User: The target is a nuclear transport factor 2 family protein from Acetobacteraceae: MAIDLPPPIAHFIETTNTGDTANFLNCFTADAFLADWGRNYQGKAGIARWNRSDNIGVHAYLVPLEVHMITTGYSVTIKVTGKGFNGVGTMKFQLQDNQIVGLIIE

The starting minibinder is: EEFGEFRGNVPVSPEDRERLRREPRRIVVYRPRSGRELGELLVIRIPEGDSFKVLVLFRGEVYEAEARSRYQLFRKAKRLVRREYPDVDLEAR

Predicted complex (target, then binder):
Amino acid sequence: MAIDLPPPIAHFIETTNTGDTANFLNCFTADAFLADWGRNYQGKAGIARWNRSDNIGVHAYLVPLEVHMITTGYSVTIKVTGKGFNGVGTMKFQLQDNQIVGLIIE
Amino acid sequence: EEFGEFRGNVPVSPEDRERLRREPRRIVVYRPRSGRELGELLVIRIPEGDSFKVLVLFRGEVYEAEARSRYQLFRKAKRLVRREYPDVDLEAR
């Protein structure tokens, strides 16, 4: 599926799907935040914890289905597969200087 | 009554019942071998501070649990559902 994604979002998906934890974390700014179903993760250390519990560490595989601009950045409809969670959800990315400064997962 | 890591027979505020009707996340219960859909769970989060409470409507009854992640929610939901449907899986829609 070919979706025209901003580079840091495409990199987020690619590093997740290849299990590349180091480059996954490089997608984010040092003080970035991530919110997942009301759980907040702050900074690269917090996002690394989320990546282990809910993403690369549980072998999530992401397929972008749709993208559109929103006031705060980009909203991406993502199909997620893995052993623990399967389904379609929305990831709202806030970007600055070609990096992710915020990610809200709904 | 407890259902694995869910608590059943939960009193539900009018506001939360409306959220379950209008804005739930839908999780489909299906049999993987056939793809047959057997039912659904309707889920809302209870947003307060560091609360990880979720309410789940399943087969007409509301259950409450703590779920610290989507992964944990699915794991707990599978245990709940498999009491009724032994060989099923779940998919968020």

How does it sit?

Advisor: All structures here are computed, and every verdict on binding comes from calculation, not experiment. The binder's R25, R45, R70 and L73 gather around target W37, and R70 also forms a salt bridge with target D36. From its second helix, Y71 and F74 rest on the target's V58 and G84–N86 loop, while binder A92 hydrogen-bonds to target N86, backbone to backbone. Binder F52 and R68 lie by target R39, and binder S69 hydrogen-bonds to target D54.

User: What happens with R25P, R70I and F74L in the binder?

Advisor: The calculation strongly disfavors this variant, and finds no reliable pose. Proline suits the first strand poorly, isoleucine cannot pair with target D36, and leucine offers target F85 less surface. Any of these could contribute.

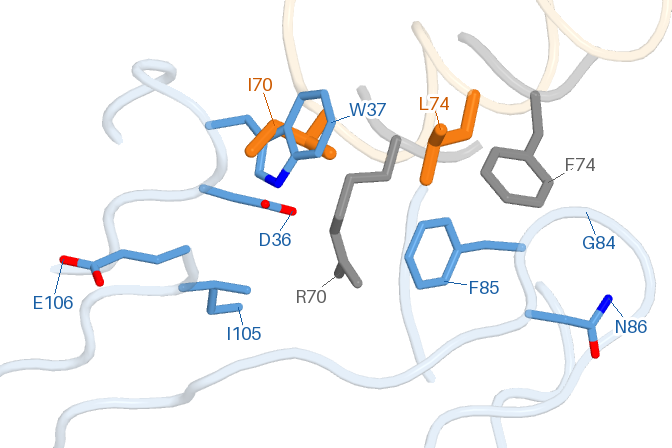
R70I and F74L overlaid on the earlier pose near target D36, W37 and F85, with old side chains gray, new ones orange and target residues blue. Only one of the repeated predictions is pictured each time, with dashes for its possible hydrogen bonds; the text goes by what most predictions agree on, which may be fewer bonds.

User: And G4P with R25I?

Advisor: The pair is disfavored, with no dependable placement. G4, in a loop, has no lasting target contact, whereas R25 lies against target W37 and hydrogen-bonds to the E106 backbone. Isoleucine cannot supply that side-chain bond, though proline could also disturb the binder.

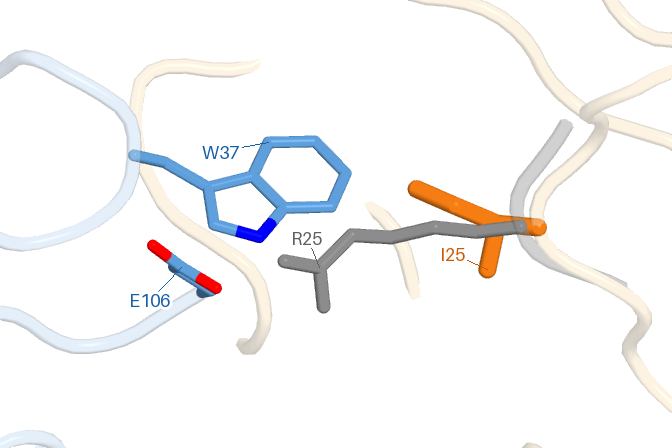
R25I beside target W37 and E106.

User: What about R70Q, L73E and F74I?

Advisor: These are strongly disfavored, and the pose is uncertain. All three alter the helix facing target W37 and F85. Losing a positive charge and adding a negative one near target D36 may hurt, as may losing the aromatic ring.

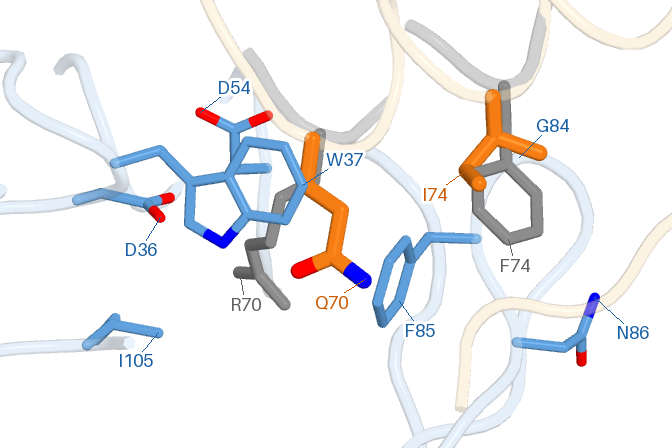
R70Q and F74I overlaid on the earlier pose near target D36, W37 and F85.

User: L73Q alone?

Advisor: It too is disfavored by the calculation, without a trustworthy pose. Leucine rests against target W37, and a polar amide is probably a poorer partner for that ring.

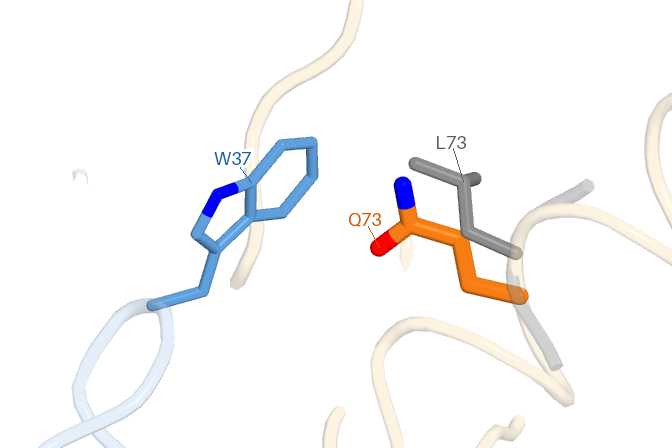
L73Q beside target W37.

User: How does R70K fare?

Advisor: The calculation strongly favors it, and it becomes the working design. Lysine keeps the salt bridge to target D36 and the packing on W37 and F85, adding close contact with D36 and a backbone hydrogen bond to D54. Binder R45 and D50 gain contacts around target G38 and R39, although L73 leaves W37. The slimmer charged tip may let the binder settle better.

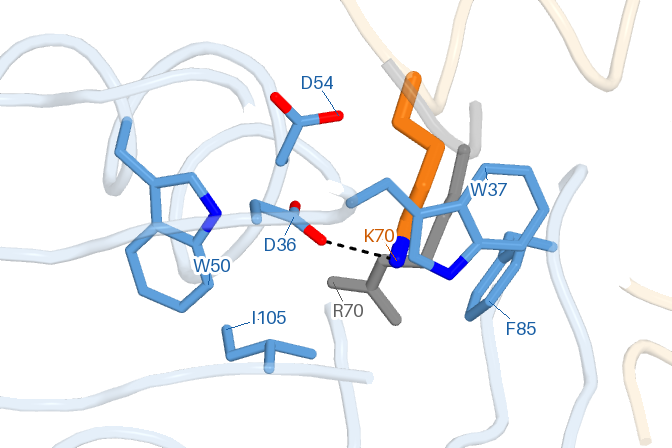
R70K among target D36, W37, D54 and F85.

User: Next, R26E?

Advisor: This variant is strongly disfavored and cannot be placed with confidence. R26, in the first strand, has no consistent target contact, so the contacts do not explain it. The charge reversal might unsettle the binder itself.

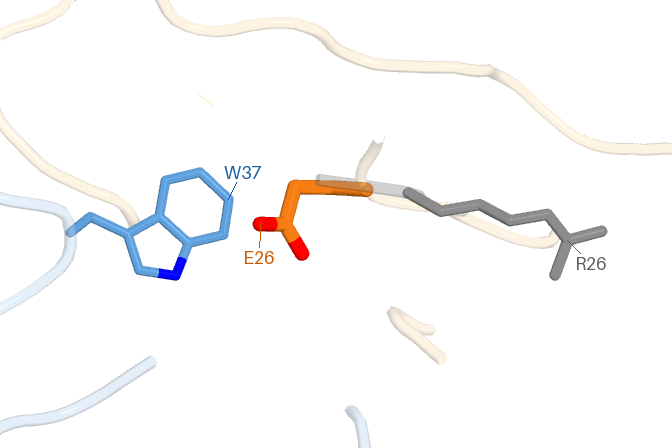
R26E with target W37.

User: What does A92S do?

Advisor: The calculation is essentially indifferent, so A92 stays. In the fifth strand, either residue touches target F85 and makes backbone hydrogen bonds with N86 and V88. Such bonds need no particular side chain, which probably explains the tolerance.

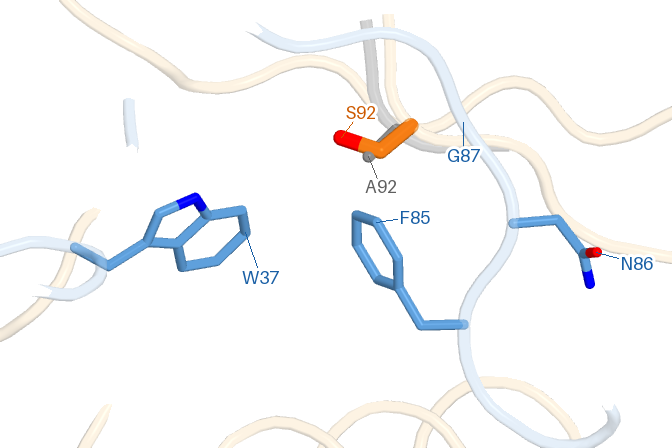
A92S near target F85, N86 and G87.

User: And S69N?

Advisor: It is disfavored. This loop serine sits against target S53, and asparagine hydrogen-bonds to that residue's backbone. Binder E91 gains a salt bridge to target K79, but K70 loses its packing on D36 and its bond to D54, while Y71 rearranges against D54. A larger residue may displace its helical neighbors.

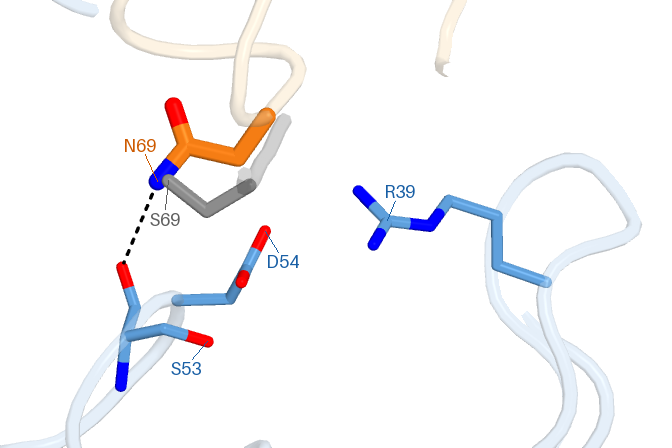
S69N near target R39, S53 and D54.

User: What about F52D with F74W?

Advisor: Together they are favored by the calculation and join the working design. In the third strand, F52 lies against target W37 and R39; aspartate gives up W37 but forms a salt bridge with R39. W74 also leaves W37, spreading over target G84, F85 and N86 and donating a hydrogen bond to the G84 backbone, which phenylalanine cannot do. Both look useful, but neither is tested alone.

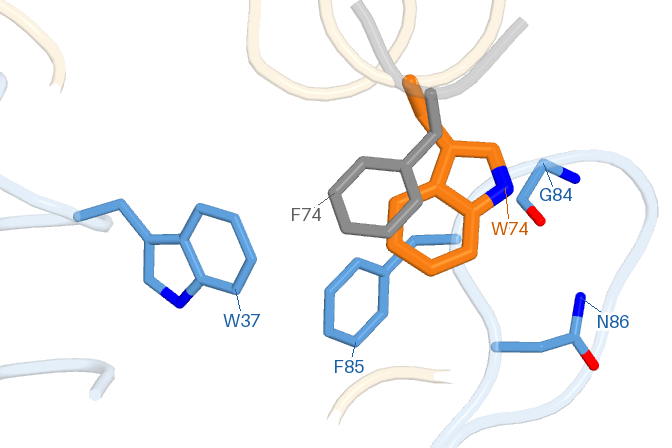
F74W beside target G84, F85 and N86.

User: R25E, K70R and A92S?

Advisor: The combination is strongly disfavored. E25 hydrogen-bonds to target W37 instead of packing on W37 and E106, and its charge may repel E106. R70 keeps the D36 salt bridge but loses the D54 bond, and S92 loses its backbone bonds to target N86 and V88. Since A92S alone is neutral, the other replacements are likelier causes.

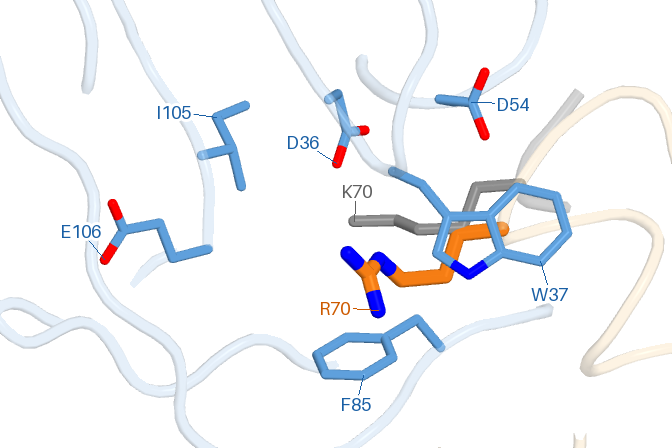
K70R near target D36, W37, D54 and F85.

User: How about P47A, R68M and S69Q?

Advisor: The calculation strongly disfavors them. Binder P47, in the second strand, leans on target R39, and alanine loses that contact. M68 gains a backbone bond to R39, and Q69 presses on target S53, which serine only grazes. Meanwhile binder I27 leaves target W37 and R45 loses its bond to D36, suggesting a wider shift with no single clear cause.

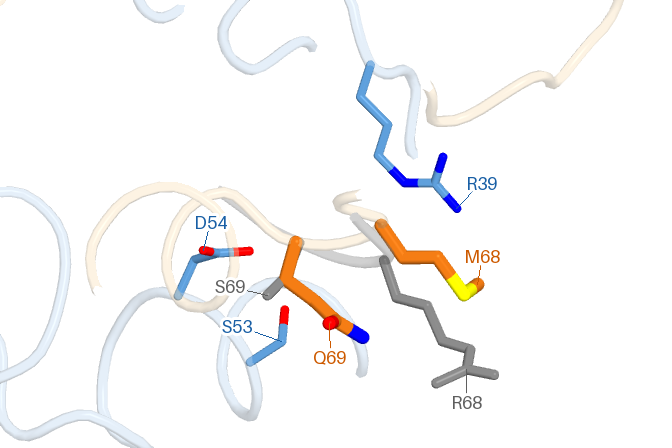
S69Q and R68M near target R39, S53 and D54.

User: E48Q with K70H?

Advisor: This pair is strongly disfavored. Binder E48, in a loop, only brushes target R39, and glutamine makes no regular contact. H70 hydrogen-bonds to target D36 and still touches W37, but loses the salt bridge, F85 and D54. Shorter and mostly uncharged, histidine seems a poor substitute, though E48Q may contribute.

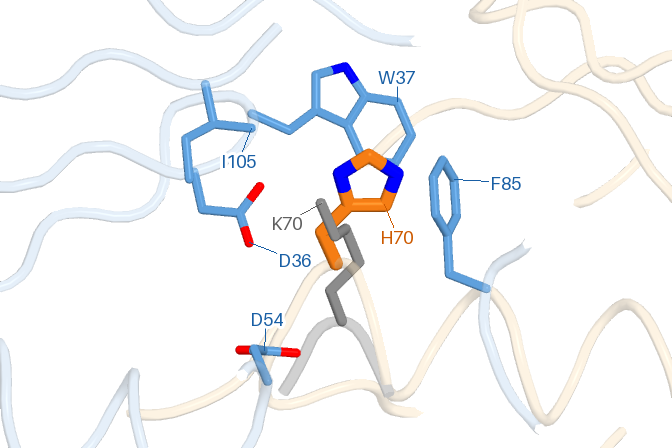
K70H among target D36, W37, D54 and F85.

User: And I27L, P47H and K70R?

Advisor: They are strongly disfavored by the calculation. L27, in the first strand, still meets target W37, and R70 retains lysine's contacts. H47 loses target R39, while binder R45 and G49 lose their holds on the D36–R39 stretch. That may matter, but K70R also undoes a favored replacement, so blame cannot be assigned.

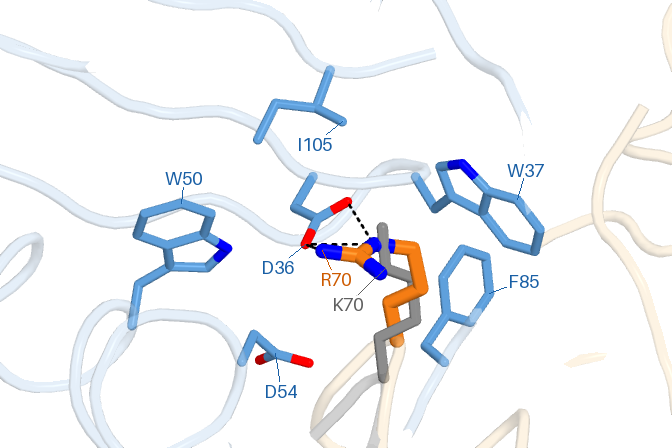
K70R with target D36, W37, D54 and F85.

User: What happens with D52S and W74F?

Advisor: The calculation strongly disfavors the variant. Serine loses the salt bridge and hardly reaches target R39. Phenylalanine still covers target G84 and F85 but loses N86 and the G84 hydrogen bond, and binder Y71 loses its bond to D54. This supports the value of D52 and W74 as a pair without separating them.

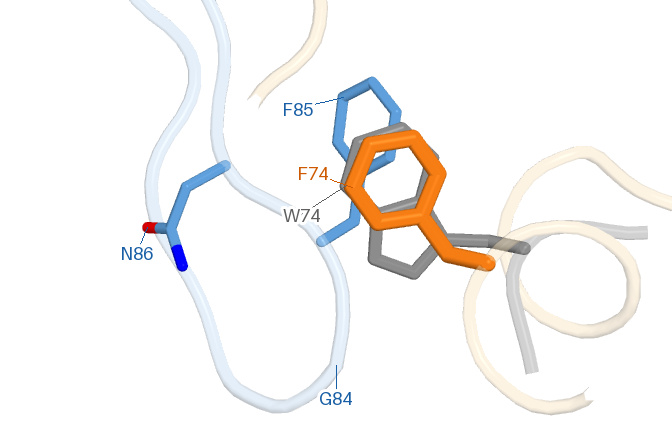
W74F beside target G84, F85 and N86.

User: R45V, S51Y and E91W?

Advisor: These are favored, and all enter the working design. In the fifth strand, E91 scarcely touches the target, whereas tryptophan lies across its K79, T81, N86 and G87. V45 gives up the bond to target D36 and most contact with W37, but removes a positive charge near R39. Y51, in a loop, loses serine's backbone bond to R39, while binder D50 and R68 gain such bonds and L73 returns to W37. Broader packing and reduced repulsion are both plausible reasons.

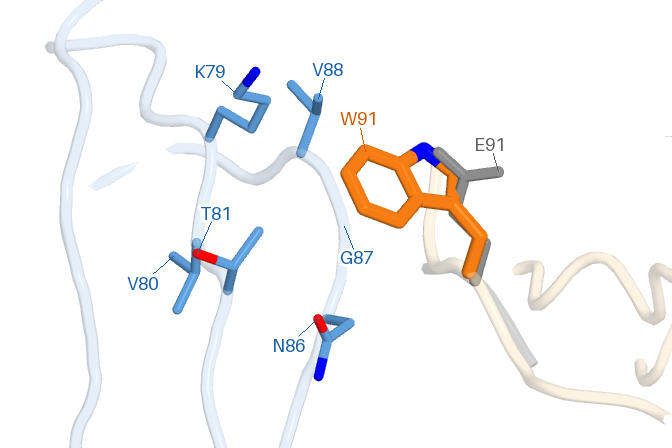
E91W near target K79, T81, N86 and G87.

User: What about S69F?

Advisor: It is disfavored by the calculation. Serine makes only glancing contacts, and phenylalanine reaches target Y41. However, binder Y71 moves off target V58 and G84 toward S53 and D54. As with asparagine, extra bulk here seems to disturb the adjoining helix.

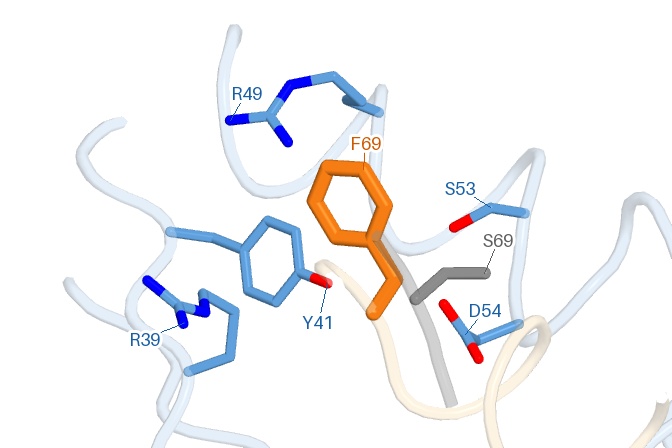
S69F near target Y41, S53 and D54.

User: And W74V with A92S?

Advisor: The calculation disfavors this pair. Valine only skims target G84 and F85, losing N86 and the G84 hydrogen bond, and binder W91 loses target T81. S92 keeps alanine's contacts and is neutral when tried alone, so the missing tryptophan is the likelier cause.

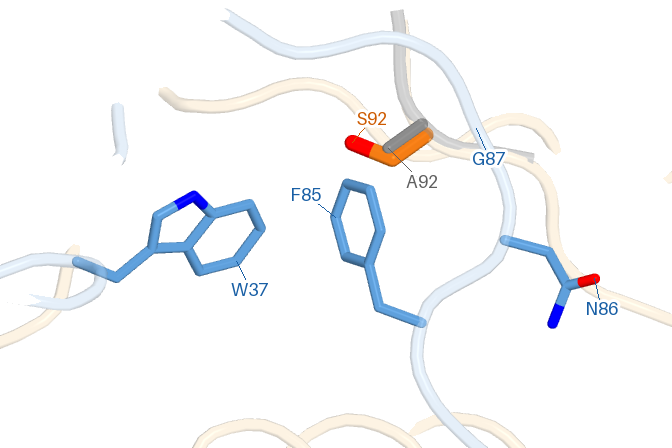
A92S beside target F85, N86 and G87.

User: Which design comes out best overall?

Advisor: It carries R45V, S51Y, F52D, R70K, F74W and E91W, is strongly favored over the start, and has a confidently predicted interface: EEFGEFRGNVPVSPEDRERLRREPRRIVVYRPRSGRELGELLVIVIPEGDYDKVLVLFRGEVYEAEARSKYQLWRKAKRLVRREYPDVDLWAR

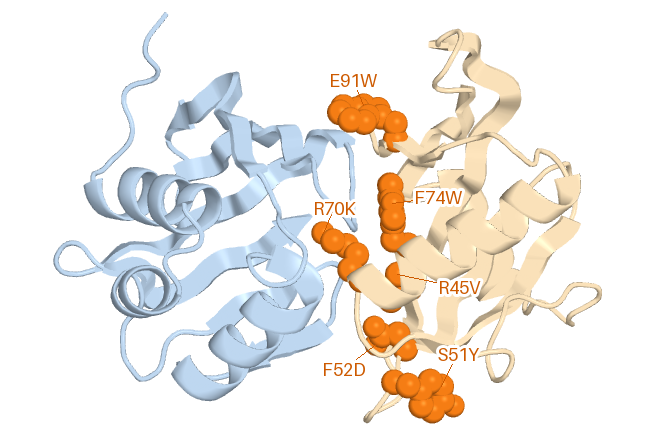
The final complex, with the target pale blue, the binder pale orange and side chains that differ from the start as orange spheres.

User: What does this target want from a binder?

Advisor: The predictions favor lysine at binder position 70, pairing with target D36 while its chain lies against W37 and F85. This is the only gain traced to a single replacement. They also favor keeping R25 and a nonpolar L73 against target W37, with Y71 over V58 and G84.

The favored combinations place aspartate at 52 opposite target R39, a short uncharged side chain at 45, and tryptophans at 74 and 91, covering the target's G84–N86 loop and its K79 and T81 surface. Position 92 bonds through its backbone and accepts alanine or serine.

The predictions argue against enlarging S69, putting a polar residue at 73 or reversing the charge of R26. Variants that replace R25, exchange K70 or shrink the ring at 74 are also disfavored, though each carries other replacements. A new contact is of doubtful value when it pulls neighboring residues off the target.